Variants of a minibinder against a bacterial thioesterase domain

The surface we are looking at belongs to a bacterial thioesterase domain-containing protein. The patch covered by the binder took in one face of a short helix, a little of another helix and the loops around them, with charged and polar side chains surrounding a few hydrophobic ones. All the structures and binding outcomes here were computed, and none was measured in an experiment.

Here is the target sequence: MIWFHKELTLEKINSINKNTLLEHLNINITEIGPDFLVGTMPVNSTTHQPYGVLHGGASCVLAESVGSVASNLILDNKISYAVGQSITANHLRPVSSGLVTAKAQIMHKGRKSHLWEIKITDENDKLVCLSTLTMAIVER

And here is the 75-residue starting minibinder: SPSSSGEPVSPAEVERLMDEGRAIADDVERGGDSEEGAERLLALFPDAADYVARAGRPSANDLRQAARIMILEVS

The two are predicted to dock like this:
């Protein structure tokens, strides 16, 4: 497993995201894999663009959020942390309701940076957004 | 200490600890004494001593981040 903590739980992860943008958009971390993290976000009026489909920017928030949480769970946060440096996104399918699911898979775990691939899918497992995220590692 | 008994920390206790840690940080943000905030945080998370000492005079955000770091370490 790539995570710094041995006994990582969903309750711990989601508790630290309260009073942040993730809570505001109801983004929840739902699965801890050996080298990936999964989160969900509702598609509703809080995440819609004006015509009632998921805002592409909201997909970017979801991708960056899951990848950023994941990068910081790799690190000993007493000595370093990760900040977003660059994100790309291809918006491939509209969705108007339900949940979208982001799976952040580590692609490169370097000393100075992490690279994530984030696939966002709808409830039928169809690809909604394909994203890459570079996290810069900062020493405290 | 929440994990001194050897029993796993429950989801409810995780939430309580994190809520208390946020409240300490919020008090300092609103003008509370940062050294008193640090002492309250250390009472809540004794293992944070090294981290808090390194901050010197911790800001509200320093205390908030300390709570987030420590909550991931409770057993």
């Amino acid at each position: 497993m790539i995570w710094f903590h041995k006994e990582l739980t969903l309750e711990k992860i989601n508790s630290i995201n309260k009073n942040t943008l993730l809570e505001h958009l109801n983004i929840n971390i739902t699965e801890i894999g050996p080298d990936f993290l999964v989160g969900t976000m509702p598609v509703n009026s809080t995440t819609h663009q004006p015509y009632g489909v998921l805002h592409g920017g909201a997909s970017c928030v979801l991708a960056e959020s899951v990848g950023s949480v994941a990068s910081n769970l790799i690190l000993d946060n007493k000595i370093s942390y990760a900040v977003g440096q660059s994100i790309t996104a291809n918006h491939l399918r509209p969705v108007s309701s339900g949940l979208v699911t982001a799976k952040a898979q580590i692609m490169h775990k370097g000393r100075k940076s992490h690279l994530w691939e984030i696939k966002i899918t709808d409830e039928n497992d169809k690809l909604v957004c394909l994203s890459t995220l570079t996290m810069a590692i900062v020493e405290r | 200490s929440p994990s001194s008994s050897g029993e796993p920390v429950s989801p409810a206790e995780v939430e309580r600890l994190m809520d208390e840690g946020r409240a300490i940080a919020d008090d300092v943000e609103r003008g509370g004494d940062s050294e008193e905030g640090a002492e309250r945080l250390l009472a809540l998370f004794p293992d944070a001593a090294d981290y808090v000492a390194r901050a010197g005079r911790p800001s509200a955000n320093d205390l908030r981040q300390a709570a987030r770091i420590m909550i991931l370490e409770v057993s």

In the starting model, the binder's helix 1 ran along the target from E11 to N19. Helix 3 reached target K78 and R140, while helix 4 and the tail after it lay against target H5, K12, I16, L73, N77 and K78. Each variant was made from the best design so far and compared with it.

Let's begin with V14D, in helix 1, which was predicted to be very harmful. The valine had rested against target K12, and with aspartate the binder could no longer be placed reliably. An acid beside a lysine may sound attractive, but burying a carboxylate probably cost more than any pairing could repay.

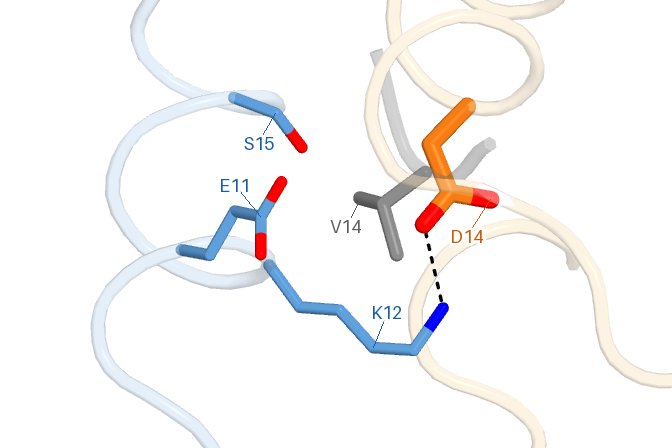
V14D is shown near target E11, K12 and S15, with the old side chain in gray, the new one in orange and target residues in blue. The close-ups each come from a single predicted structure, whose polar contacts are dashed; only those that persist from model to model count as bonds in the text.

V74L, in the tail, was predicted to be helpful. Both residues made a backbone hydrogen bond to target K12, so the differences lay elsewhere. Binder D19 gained a salt bridge to target K18, binder I69 met target K78, and binder I71 took over from L72 against target K12. Binder E73 also lost its close approach to target D76, a like charge. Leucine may have let the interface settle differently, and it was carried forward.

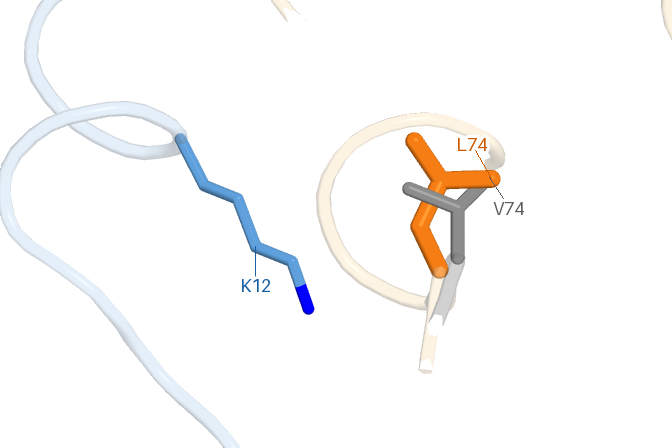
V74L is shown beside target K12.

In helix 3, R54E was predicted to be harmless, though no improvement. Glutamate gave up the arginine's hydrogen bond to the backbone of target K78 and found no lasting partner, and binder I69 and E73 lost their contacts with that lysine too. The contacts did not explain why this cost so little. R54 stayed.

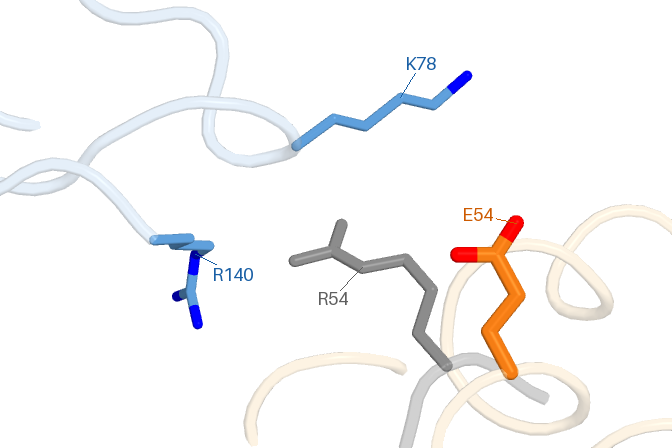
R54E appears with target K78 and R140.

The prediction for R22K, back in helix 1, was that it would be harmful. Arginine had hydrogen-bonded to the backbone of target S15 and lain against K18 and N19, despite sharing a charge with K18. Lysine kept only the N19 contact, so it apparently brought the same charge with less to compensate.

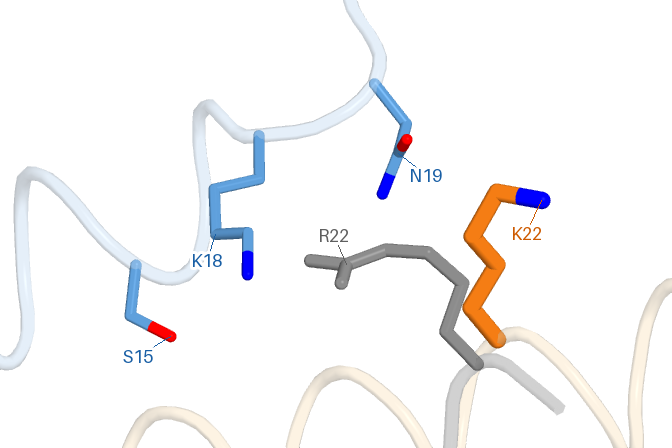
R22K is drawn with target S15, K18 and N19.

E73L, in helix 4, was predicted to do great harm. The glutamate had leaned on target H5 and formed a salt bridge with target K78, and the variant had no dependable bound arrangement. Leucine cannot pair with a charge, although R54E had lost the same bridge without penalty, so the bridge alone was probably not the explanation.

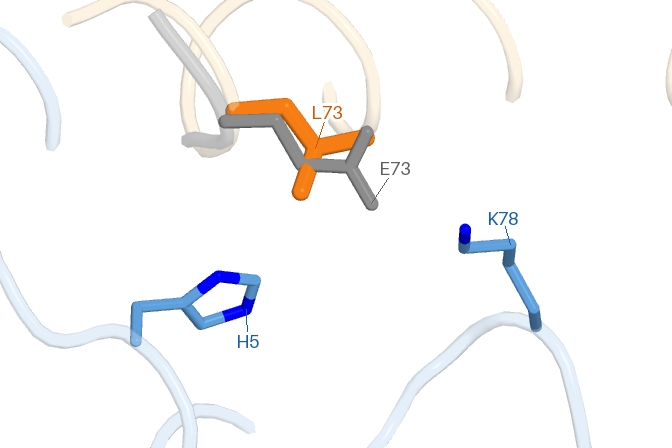
E73L is shown with target H5 and K78.

Made together, V14F in helix 1 and Q65E in helix 4 were predicted to be very harmful. V14 had sat against target K12, whereas Q65 only grazed target R140. With both replaced, the binder's position became uncertain. Crowding by the phenyl ring was a plausible cause, but the two effects could not be separated.

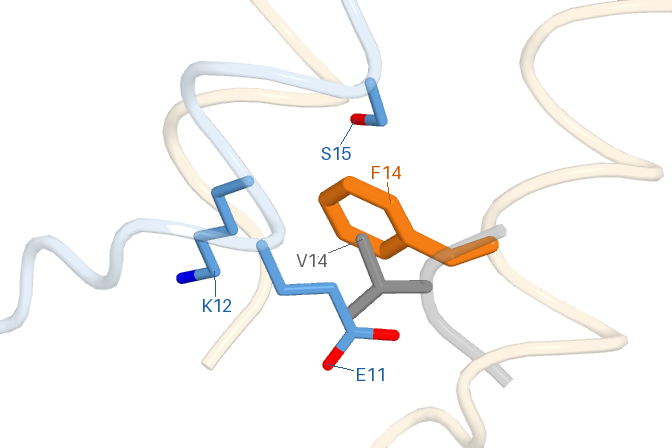
V14F appears near target E11, K12 and S15.

Replacing a leucine in helix 4, L72W was predicted to be severely harmful. L72 had nestled among target H5, I16 and L73, a largely hydrophobic spot, and tryptophan left no convincing model of the complex. Its rigid double ring was probably too large for the space.

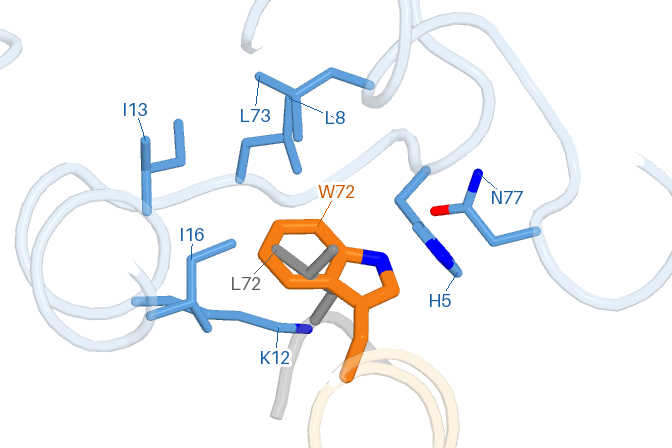
L72W is shown among target residues including H5, I16 and L73.

At the binder's C terminus, S75P came out as helpful in the prediction and joined L74 in the best design so far. Serine and proline both just brushed target E7 and K12, so the contacts offered no reason. Proline restricts the backbone, and it may have steadied the tail.

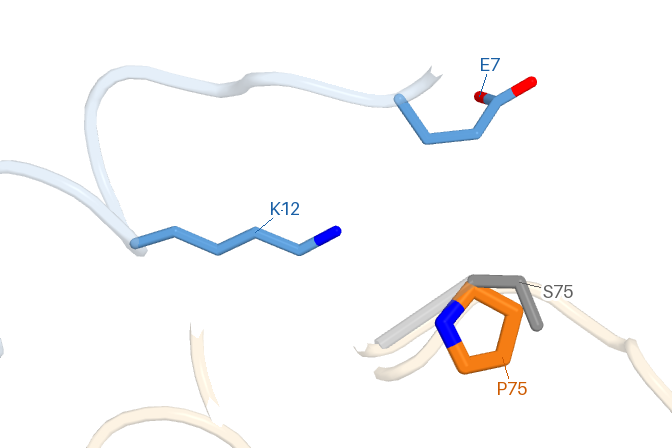
S75P is drawn beside target E7 and K12.

R22L was predicted to be helpful. Leucine surrendered the hydrogen bond to target S15 but still lay against K18 and N19, now without putting a positive charge beside K18. Binder R68 also gained a hydrogen bond to the backbone of that lysine. Keeping the packing while removing the repulsion was the likely benefit, and L22 was adopted.

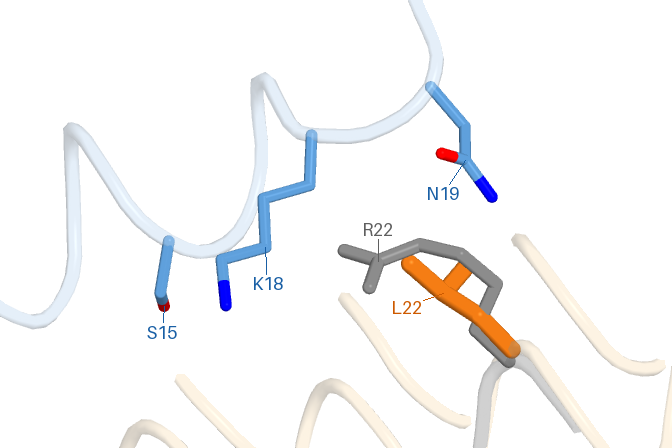
R22L appears with target S15, K18 and N19.

For P75W, the predicted effect was very harmful. Where proline had only skimmed target K12, tryptophan settled against target E7. Meanwhile binder I69 came away from target K78, and binder E73 from target H5. The bulky ring may have won its contact by pulling helix 4 out of position, and proline remained.

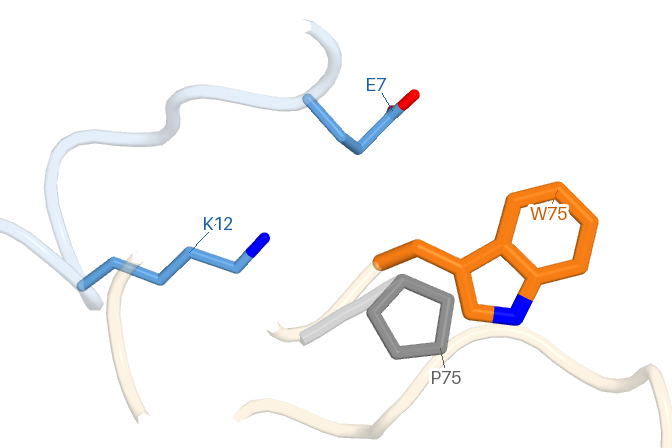
P75W is shown with target E7 and K12.

L22K was predicted to be strongly harmful. Leucine had touched both target K18 and N19, while lysine again reached only N19. That fits the earlier reading of this position: arginine had packing against K18 along with an unfavorable charge, leucine had just the packing, and lysine had just the charge.

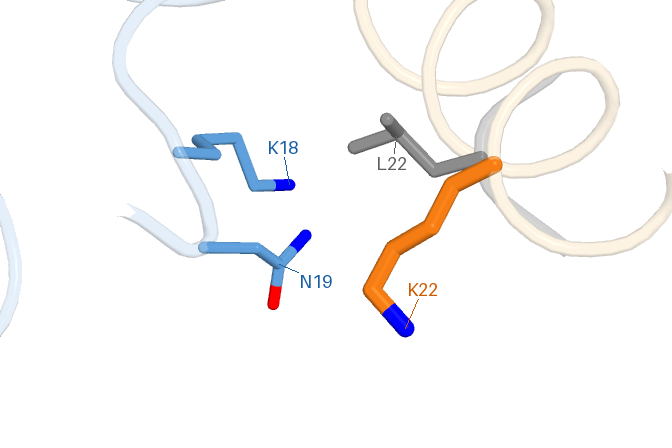
L22K is drawn next to target K18 and N19.

In the tail, L74Q was predicted to make no real difference, and leucine was retained. The hydrogen bond to target K12 survived, as it came from the binder's backbone. Since glutamine served about as well as leucine, the earlier gain over valine may have reflected length or the lack of a branch near the backbone more than hydrophobicity.

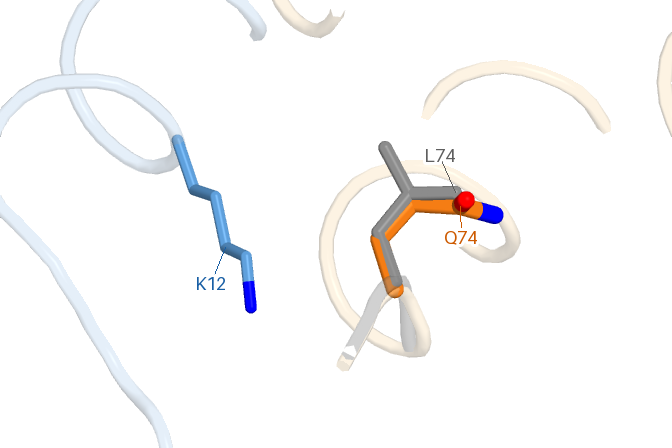
L74Q appears beside target K12.

P11E, near the start of helix 1, was harmless by prediction but was not kept. Like the proline, the new glutamate rested on target E11, though it and binder E15 now both sat close to that negative charge. Water at this edge of the interface may have softened the repulsion.

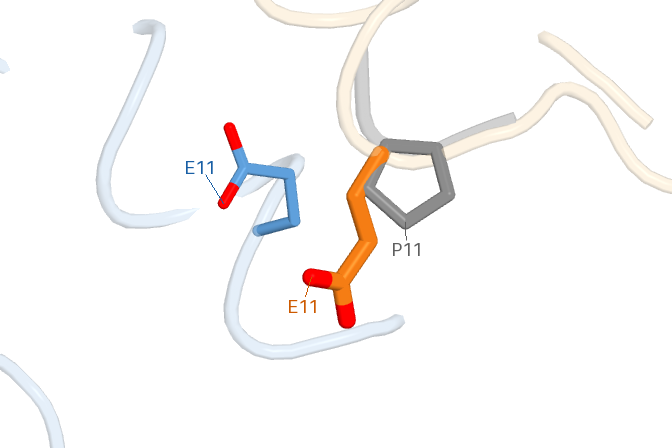
Binder P11E is shown with target E11.

The pair D26P and L72P was predicted to be highly harmful. Binder D26, in helix 1, had hardly reached target N19. Binder L72 had made a backbone hydrogen bond to target H5 and fitted against H5, K12, I16 and L73. No trustworthy placement emerged for the variant. Proline can disrupt either helix, so although L72 had more to lose, neither replacement could be blamed alone.

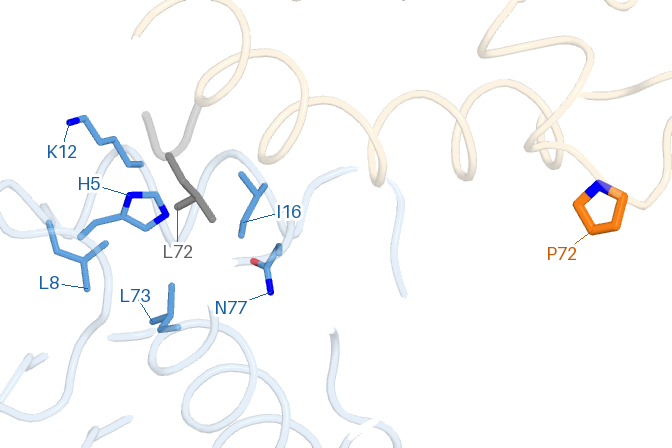
L72P is laid onto the earlier design's pose, among target residues including H5, K12, I16 and L73.

R68K, in helix 4, was predicted to be neutral. Lysine kept both the packing against target I16 and the hydrogen bond to its backbone, but lost the bond to the backbone of K18. Binder L22 also slipped off target K18 and N19. Holding I16 was perhaps enough, which cautions against reading position 22 through packing alone. Arginine stayed.

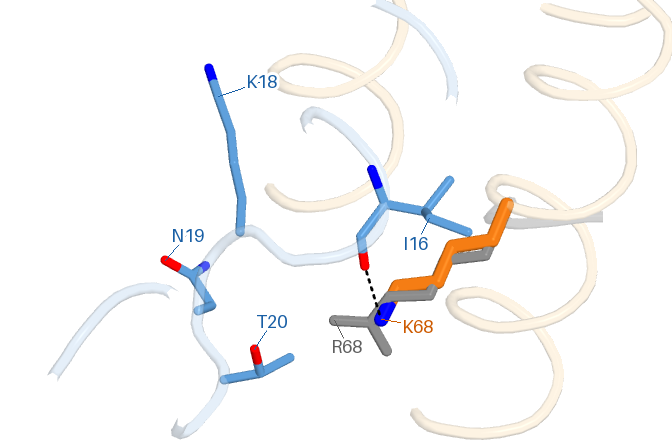
R68K is drawn with target I16, K18, N19 and T20.

Shortening a nearby side chain with I71V was predicted to be harmless, without a gain. Isoleucine had touched target K12 and I16, and valine kept only I16, which suggested that the reach to K12 was dispensable. The best design so far kept I71.

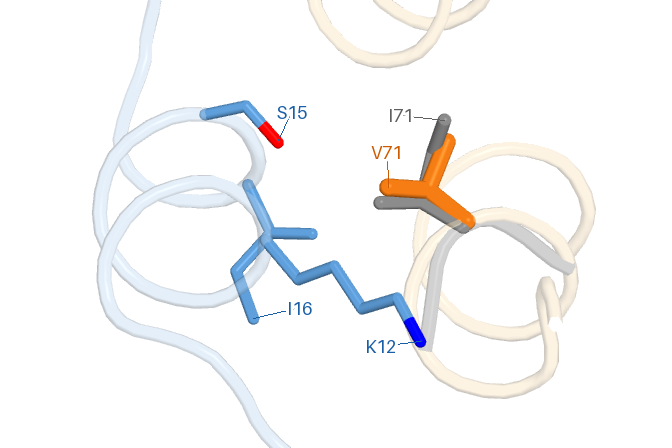
I71V appears with target K12, S15 and I16.

P11A left the prediction essentially unchanged and was not carried forward. Alanine lay against target E11 just as proline and glutamate had, so this position seemed to ask little of its side chain.

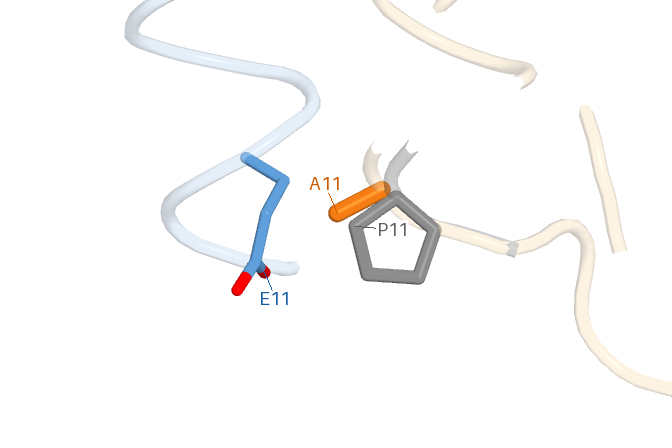
P11A is shown next to target E11.

The combination of E15R in helix 1 and Y51L in helix 3 was predicted to be helpful, and both were kept. Binder position 15 traded a salt bridge with target K18 for packing and a salt bridge with target E11. Leucine at 51 stayed against target K78 but lost the tyrosine's hydrogen bond to target R140. Binder V14 gained packing against target E11, and binder E73 against target K78. The new charge pairing may have contributed, but neither replacement was tried alone.

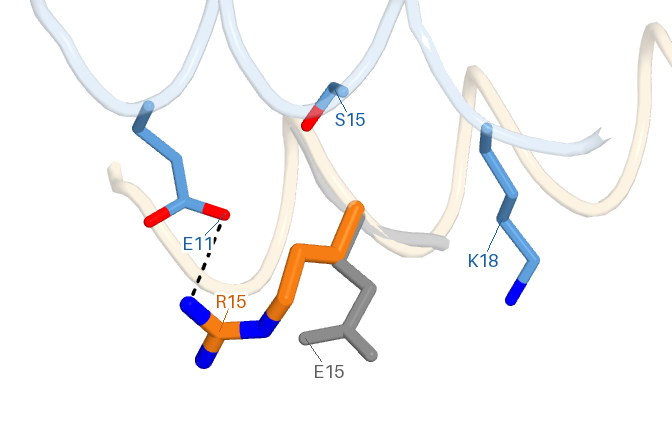
E15R is drawn with target E11, S15 and K18.

That variant was the best overall, and it was predicted to be far better than the start. It carried E15R, R22L, Y51L, V74L and S75P.

Here is its sequence: SPSSSGEPVSPAEVRRLMDEGLAIADDVERGGDSEEGAERLLALFPDAADLVARAGRPSANDLRQAARIMILELP

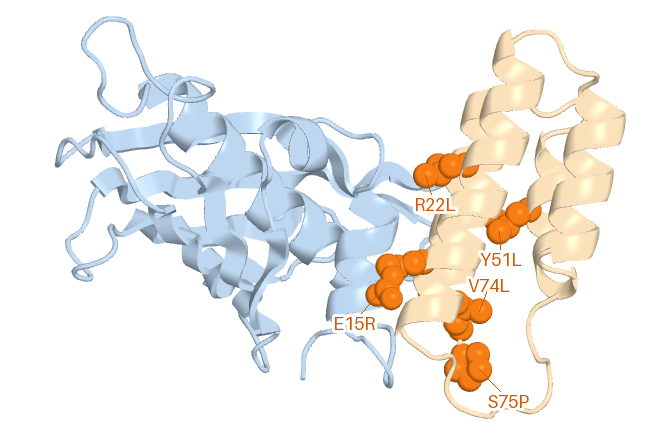
The whole final complex is shown with the target in pale blue, the binder in pale orange and the side chains that differ from the start as orange spheres.

So what did this target want from a binder? The predictions favored modestly sized hydrophobic side chains at the main contacts: binder L72 among target H5, I16 and L73, binder V14 against target E11 and K12, and binder L22 against target K18 and N19. Binder M18, never varied, covered target S15 and I16. They also favored glutamate at binder position 73, beside target H5 and K78, and accepted arginine or lysine at 68 to reach the backbone of target I16. Binder R15 and L51 were favored as a pair, and the tail did best with leucine or glutamine at 74 and proline at 75.

Binder positions 11, 54 and 71 tolerated the replacements tried. What the predictions argued against was aspartate at 14, lysine at 22, leucine at 73 and tryptophan at 72 or 75. On the less direct evidence of paired replacements, they also discouraged a large ring at 14 and prolines at helical positions 26 and 72.